# Side-chain swaps in a minibinder against a putative enoyl-CoA hydratase

The starting design is a 76-residue minibinder that sets three strands and nearby loops against putative enoyl-CoA hydratase 1 from Alphaproteobacteria. All structures and binding effects here are computed, not measured.

Target sequence, possibly one domain of the protein: MRSLSRKAFKACLGQTFAPSRWFQVDQSRIDAFAATTDDHQFIHVDPEAAAQTQFAGTIAHGFLTLSMLSAMYYDAVPAIDGAELGVNYGFNKLRFLSPVKAGAYVRGHFTLTTVRQIKDDQLTNIWDVSVEIKGQERPALVAEWIGQQYF

Starting binder: DEKLFDFDSKGKHEEVNKDFGGEKYLIAALKMRVDDKDEINVFIFDEDDDQRGQFEVPLDEDVDEVLEKKLRKIQQ

Predicted structure:
Amino acid sequence: MRSLSRKAFKACLGQTFAPSRWFQVDQSRIDAFAATTDDHQFIHVDPEAAAQTQFAGTIAHGFLTLSMLSAMYYDAVPAIDGAELGVNYGFNKLRFLSPVKAGAYVRGHFTLTTVRQIKDDQLTNIWDVSVEIKGQERPALVAEWIGQQYF
Amino acid sequence: DEKLFDFDSKGKHEEVNKDFGGEKYLIAALKMRVDDKDEINVFIFDEDDDQRGQFEVPLDEDVDEVLEKKLRKIQQ
């Protein structure tokens, strides 16, 4: 079985799922994101210049790390039986806490803090999210993430 | 002993129907993070979708043994 019943999902309210697998944020991923977003600031894409900064090398865009939440979520959180469409609705809070150096590994932690049945065919869920950097206590980011599931 | 659950490094959840003591249950087991460790969190629902129980066990513990003890208590 690859999905979870709606009743079992609702019972997870207040609990933290096992984290996602590790995702590497290597330089090629950063360069691709820079190209996609037109954000070529030297701290992301120029290893020689970035080596001279307090970061001692290139770092990921904060928004690159944020954009990887979907992949982390799909790995960490079961799909719900009968759900046809998930919509990224927004955030109540978001803070970027630590730089993610090129080559670092990140993974997502998801705590289900709110489940609201809007209609028979719609759930609104709120997640406390933390993106862990392997080997560090301080996360890359923390957020309150709002999603909607349509049945 | 019938094994309903066998978690590995890739498995994060299982959901099965179990007949016990003439009653039918839906059993959902998920890996959850508690502090800095993963554990198995198990929910027990009856045929009316009411939650009848919940328990947590370490990853290396036999979920099926604990489940049967809990189901016996639920039916008392």

In the binder's second strand, Lys31 and Arg33 pair backbone to backbone with target Ala18 and Thr16. Binder Leu30, Met32 and Phe43 gather around target Cys12, while binder Leu26, Phe45 and Asp49 meet target Lys7. The first strand runs along the target's N-terminal segment, and binder Lys12 reaches from a loop to target Pro19, Asp75 and Ala76.

Each design is made from, and compared with, the best so far, called the parent.

## 1. N41V

The N41V variant is predicted to gain affinity for the target. In the binder's third strand, Asn41 hydrogen-bonds to target Gln15, which valine only grazes. Binder His13 also loses a hydrogen bond to the backbone of target Ser3. These contacts do not explain the gain. Val41 is carried forward.

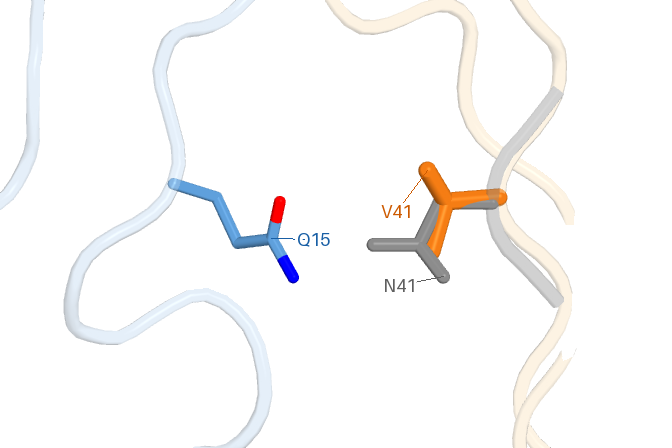
N41V beside target Gln15, with the old side chain gray, the new one orange and the target's residues blue. The close-ups each come from a single predicted structure, whose polar contacts are dashed; the description keeps to bonds found in a majority of the models.

## 2. M32D

The M32D mutant looks like a large step backward in predicted binding. Binder Met32 lies against target Cys12, Gln15, Thr16 and Phe17, and with aspartate there the binder cannot be placed reliably. A short, charged side chain probably suits this partly nonpolar patch poorly. The parent stays.

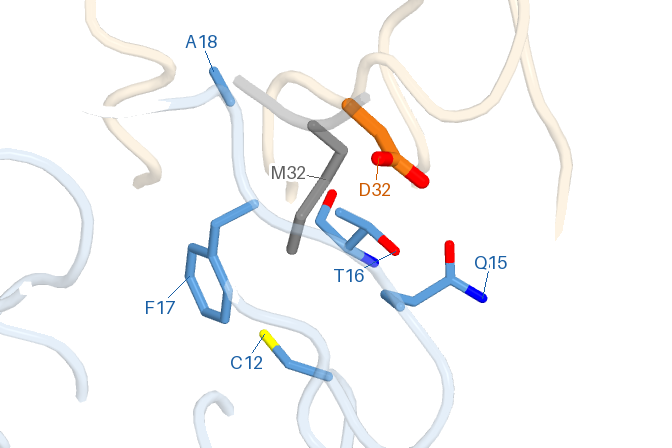
M32D with target Cys12, Gln15, Thr16 and Phe17.

## 3. H13I+F45Y

With H13I+F45Y in the binder, computed affinity falls sharply. In the parent, His13 touches target Met1, Arg2 and Pro78 and hydrogen-bonds to the Arg2 backbone, while Phe45 rests on target Lys7 and Ala8. The variant has no trustworthy bound model, and the loss cannot be assigned to either swap. Both are dropped.

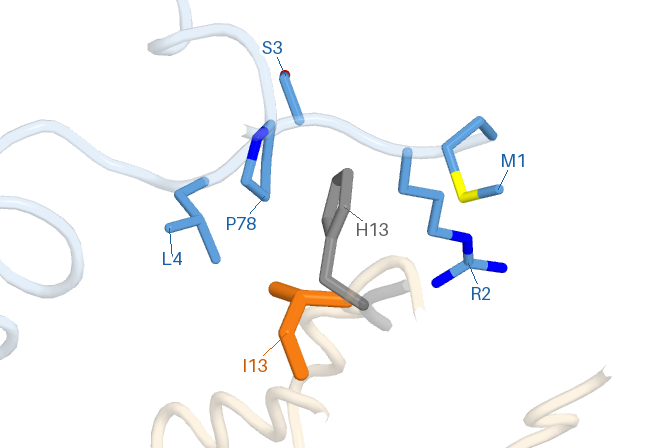
H13I with target Met1, Arg2, Leu4 and Pro78.

## 4. K12R

For K12R, the predicted verdict is a gain. Binder Lys12 hydrogen-bonds to the backbone of target Pro19. Arginine keeps that bond, adds others to the backbones of target Ala18, Asp75 and Ala76, and settles against those residues. Its broad guanidinium group can donate to several carbonyls at once, which likely explains the benefit. Arg12 joins the parent.

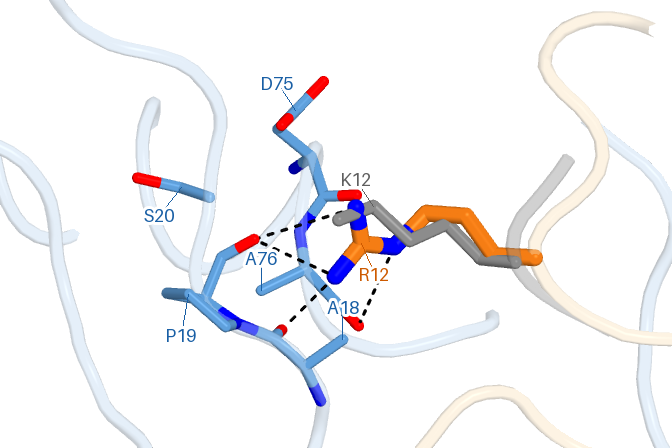
K12R among target Ala18, Pro19, Asp75 and Ala76.

## 5. E15K+D49R

Following E15K+D49R, the target is expected to be bound far more weakly than by the parent. Binder Glu15 hydrogen-bonds to the side chain and backbone of target Ser5, and binder Asp49 forms a salt bridge with target Lys7. Reversing both charges leaves no dependable pose. Lysine might relieve repulsion from nearby target Asp81, but it cannot accept hydrogen bonds, and Arg49 would face a like charge. Neither swap is kept.

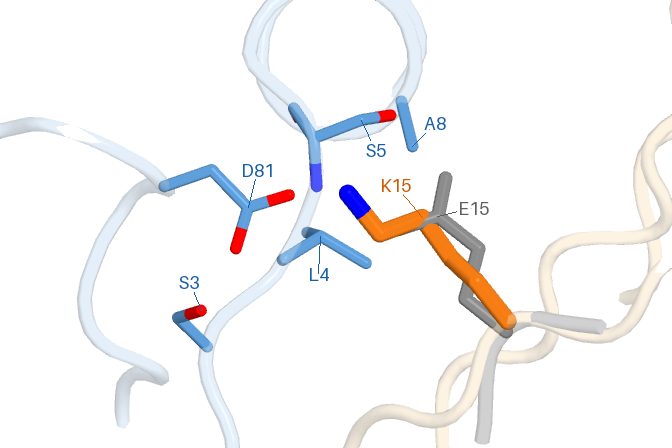
E15K laid onto the earlier design's pose, near target Ser5 and Asp81.

## 6. M32A+F45Y

The M32A+F45Y variant is predicted to lose much of its affinity, and its placement is uncertain. Alanine removes most of the binder side chain that covers target Cys12, Gln15 and Phe17. Tyrosine adds a hydroxyl to the ring beside target Lys7 and Ala8. A cavity, a poorly accommodated hydroxyl or both could be responsible. The parent stands.

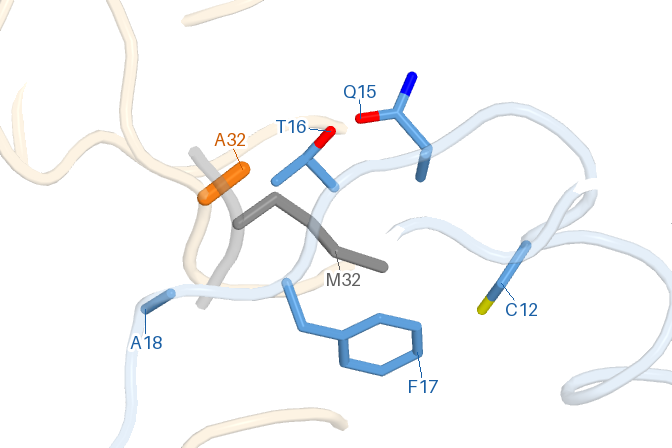
M32A with target Cys12, Gln15 and Phe17.

## 7. E14Y

The E14Y mutant looks like a step backward in modelled binding. Glu14, in the binder's first strand, forms a salt bridge with target Arg2. Tyrosine still leans on that arginine, but neutral contact seems a poor substitute for charge pairing. Glu14 stays.

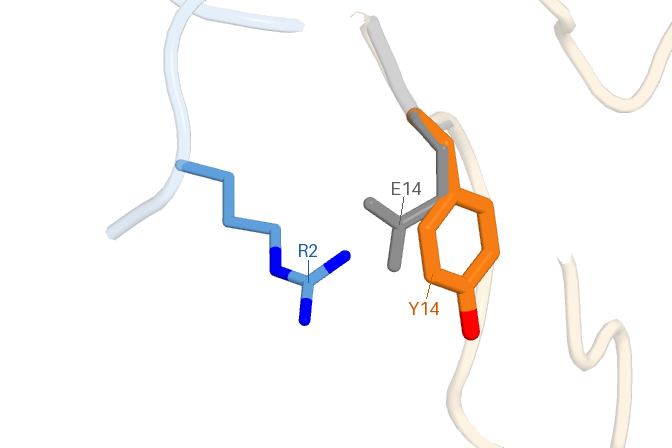
E14Y beside target Arg2.

## 8. E15Y+D49E

When E15Y+D49E goes into the binder, predicted affinity drops steeply. Tyr15 contacts target Leu4, Ser5 and Ala8 and keeps a hydrogen bond to Ser5, but loses the one to its backbone. Binder Glu49 touches target Lys7 without the former salt bridge. That lysine pairs with binder Asp50 instead and leaves binder Leu26 and Phe45. Either disturbance could matter, and both swaps are discarded.

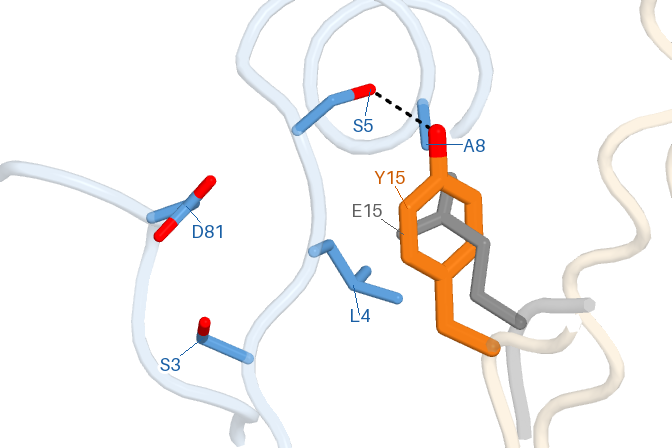
E15Y with target Leu4, Ser5, Ala8 and Asp81.

## 9. R33K

R33K comes out as a computed loss. Binder Lys33 keeps the backbone pairing and contact with target Thr16, gains a hydrogen bond to target His109, and avoids arginine's close approach to target Arg107. It gives up contact with target Pro19, but these mixed changes do not clearly explain the result. Arg33 remains.

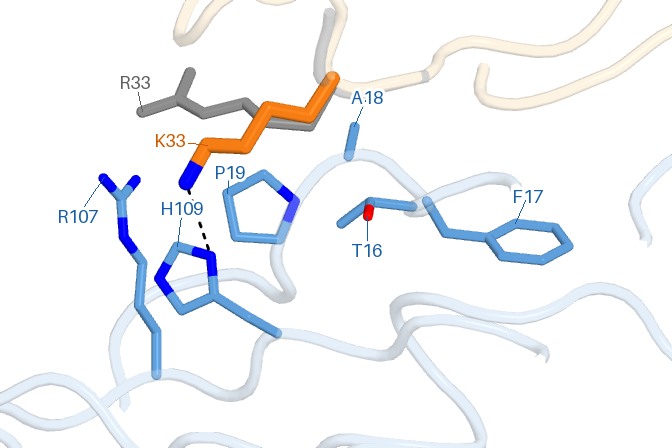
R33K with target Thr16, Pro19, Arg107 and His109.

## 10. D49E

After D49E, the target is predicted to be bound about as well as by the parent. The longer acid preserves the contact and salt bridge with target Lys7, and binder Met32 picks up target Thr16. This suggests that the loss in design 8 comes from E15Y, alone or in combination. The parent keeps Asp49.

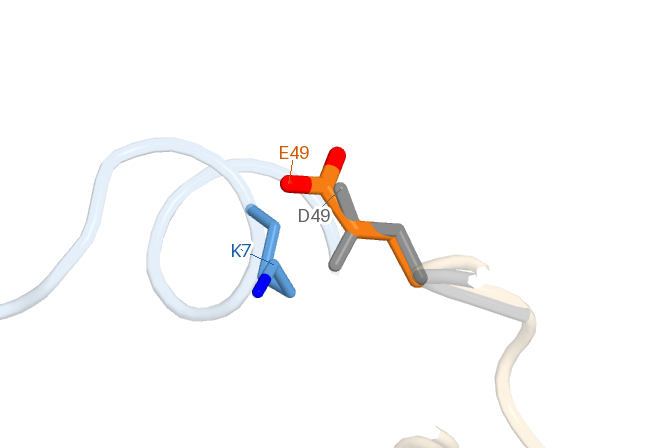
D49E beside target Lys7.

## 11. R12D+D49Y

The R12D+D49Y variant is expected to lose a great deal of affinity, and no reliable complex emerges. Aspartate cannot donate the hydrogen bonds that binder Arg12 makes to the target backbone, and it would bring negative charge near target Asp75. Tyrosine cannot replace the salt bridge from binder Asp49 to target Lys7. Both may contribute, and neither is retained.

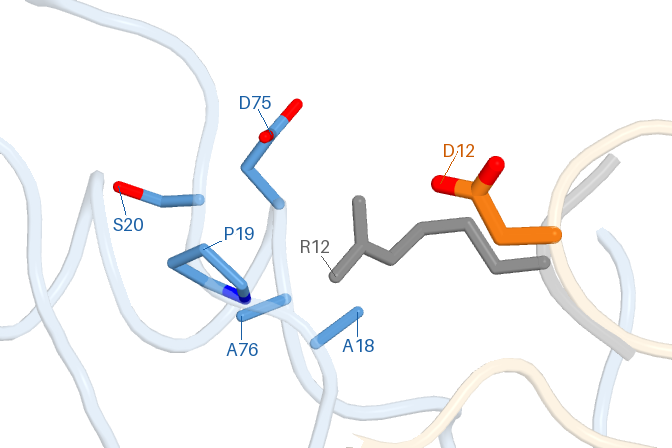
R12D among target Ala18, Pro19, Asp75 and Ala76.

## 12. R12N+E14D

The R12N+E14D mutant looks like a setback in predicted affinity. Binder Asn12 only brushes target Asp75 and Ala76, without arginine's backbone hydrogen bonds, and binder Lys31 loses its packing against target Ala18. Binder Asp14 keeps the salt bridge to target Arg2, so the shorter reach at position 12 is the likelier cause, though it is not isolated. The parent is unchanged.

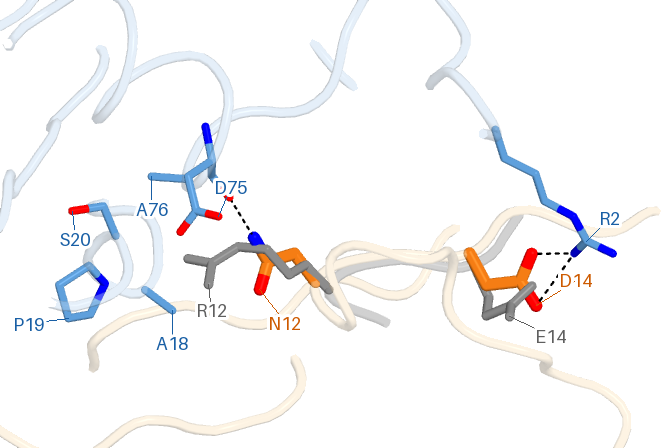
R12N+E14D with target Arg2, Ala18, Pro19, Asp75 and Ala76.

## 13. L26D

With L26D in the binder, computed affinity rises. Leu26, on the second strand, offers target Lys7 only nonpolar contact. Aspartate keeps in touch and adds a salt bridge, so the lysine now has acidic partners at binder positions 26 and 49. Binder Phe45 also reaches target Ala11. The better charge match plausibly drives the gain, and Asp26 is carried forward.

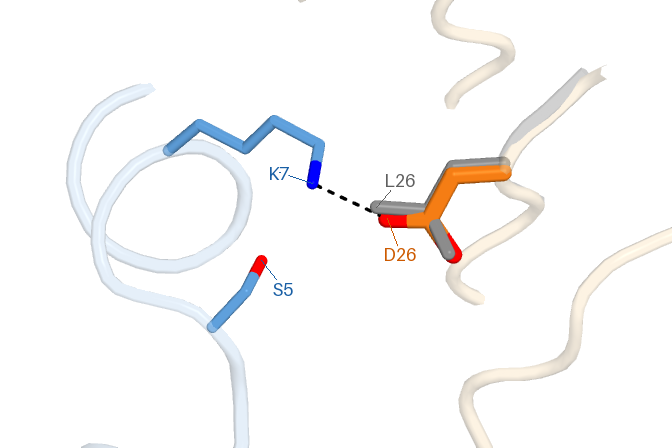
L26D near target Ser5 and Lys7.

## 14. D38E

For D38E, the predicted verdict is neutral. Asp38, on the binder's third strand, hardly reaches target Ala18 and Pro19, whereas glutamate rests against Ala18. Binder Arg12 gains a hydrogen bond to the backbone of target Ala76, while binder Arg33 loses touch with target Pro19. These changes may offset one another. Asp38 stays.

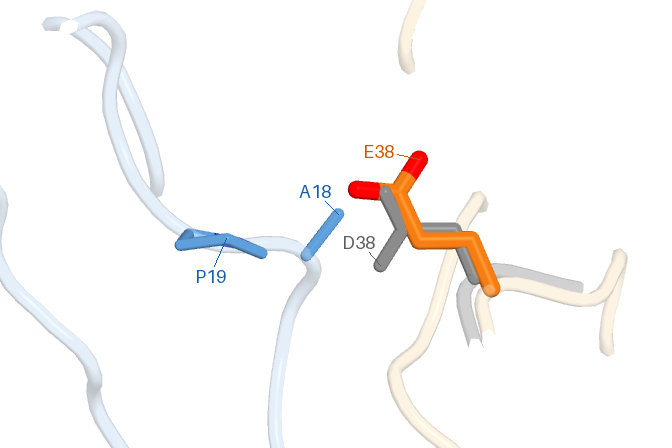
D38E beside target Ala18 and Pro19.

## 15. D26L+K31P

Following D26L+K31P, modelled binding is far weaker than the parent's. Binder Leu26 gives up the salt bridge to target Lys7. Binder Pro31 keeps a backbone hydrogen bond with target Ala18 and presses against it, and binder Leu30 gains target Phe17. However, binder Arg12 loses its hold on target Ala18 and Pro19. Undoing design 13 probably explains part of the loss, and the rigid proline may add to it by displacing Arg12. Both swaps are dropped.

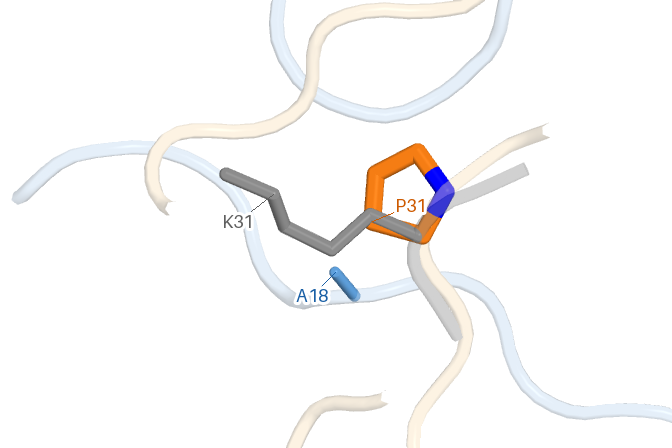
K31P beside target Ala18.

## 16. D49Y

The D49Y variant is predicted to lose affinity. Tyrosine in this binder loop still touches target Lys7 but forms no salt bridge. Binder Glu15 now pairs with that lysine and contacts target Leu4, apparently without making up the difference. Since glutamate is tolerated at position 49, charge seems to matter more there than exact length. Asp49 remains.

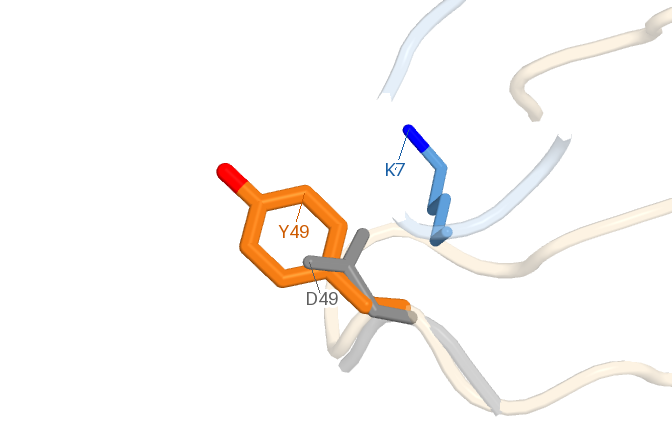
D49Y beside target Lys7.

## 17. H13I

The H13I mutant looks like a step backward in computed binding. Binder His13 hydrogen-bonds to the backbone of target Arg2 and lies against target Leu4 and Pro78. Isoleucine touches all of these and target Ser3 but lacks the hydrogen bond, and binder Phe45 loses target Ala11. A branched side chain may fit here less well than a flat ring. The swap is not kept.

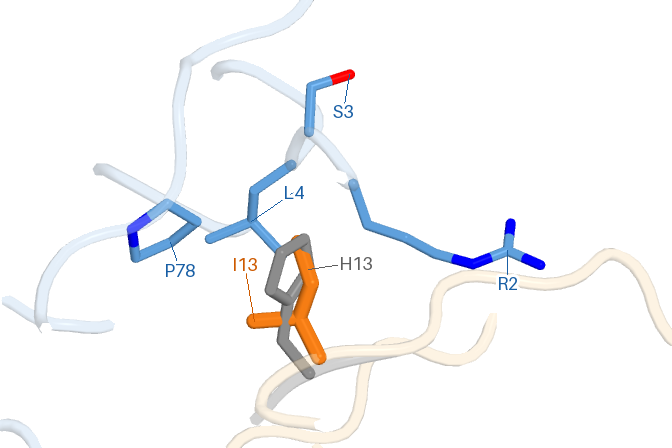
H13I with target Arg2, Ser3, Leu4 and Pro78.

## 18. D38L

When D38L goes into the binder, predicted affinity holds. Leucine behaves like glutamate here: it meets target Ala18, binder Arg12 gains a bond to the backbone of target Ala76, and binder Arg33 leaves target Pro19. Similar results for acidic and nonpolar side chains suggest a tolerant position. The parent stands.

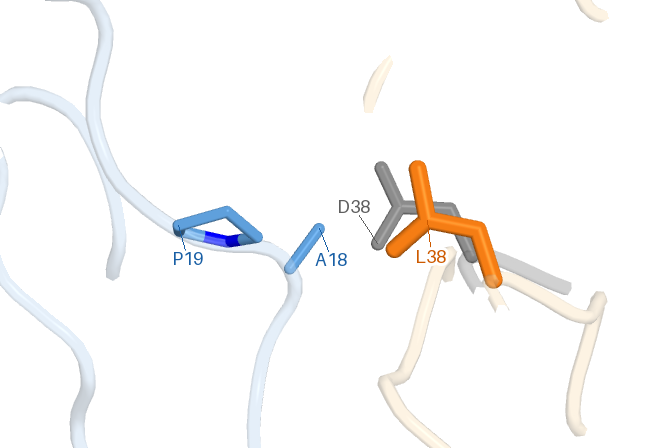
D38L beside target Ala18 and Pro19.

## 19. H13F+D38I

H13F+D38I comes out as a predicted gain. Binder Phe13 spreads over target Arg2, Ser3, Leu4 and Pro78, and its backbone hydrogen-bonds to Arg2. Binder Ile38 meets target Ala18, while binder Arg33 trades contact with target Pro19 for a hydrogen bond to target His109. The neutral swaps at position 38 make the aromatic ring the likelier contributor, but neither change is tested alone. Both are kept.

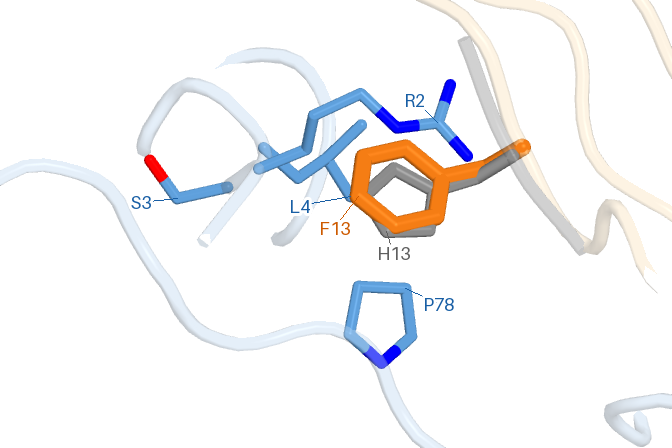
H13F with target Arg2, Ser3, Leu4 and Pro78.

## The final design

Design 19 is the best overall. It carries K12R+H13F+L26D+D38I+N41V and is predicted to bind far better than the starting design, with a confidently modelled interface.

Final binder: DEKLFDFDSKGRFEEVNKDFGGEKYDIAALKMRVDDKIEIVVFIFDEDDDQRGQFEVPLDEDVDEVLEKKLRKIQQ

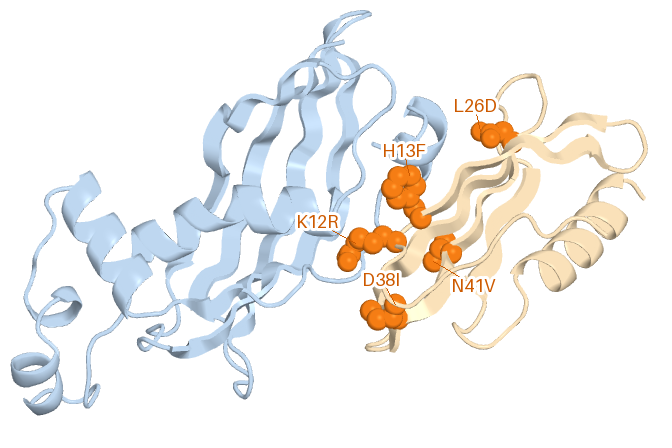
The whole final complex, with the target pale blue, the binder pale orange and side chains that differ from the start as orange spheres.

## What this target wants from a binder

The predictions favor a binder strand that pairs with target Thr16 and Ala18 through positions 33 and 31, with arginine preferred to lysine at 33. Beside it, binder Leu30, Met32, Phe43 and Phe45 form a nonpolar face over the target helix bearing Ala8, Ala11 and Cys12, although positions 30 and 43 are untested.

Around that face, the models favor arginine at binder position 12 to reach several target backbone carbonyls. They favor acids at 14, for target Arg2, and at 26 and 49, for target Lys7, along with glutamate at 15 to hydrogen-bond to target Ser5. A flat ring appears to suit binder position 13, valine is preferred to asparagine at 41 for unclear reasons, and 38 accepts varied side chains.

The predictions argue against aspartate at binder position 32, isoleucine at 13, and tyrosine in place of the acids at 14 or 49. Short side chains at 12, lysine or tyrosine at 15, proline at 31, alanine at 32, tyrosine at 45 and arginine at 49 also look best avoided, though that evidence comes only from paired swaps.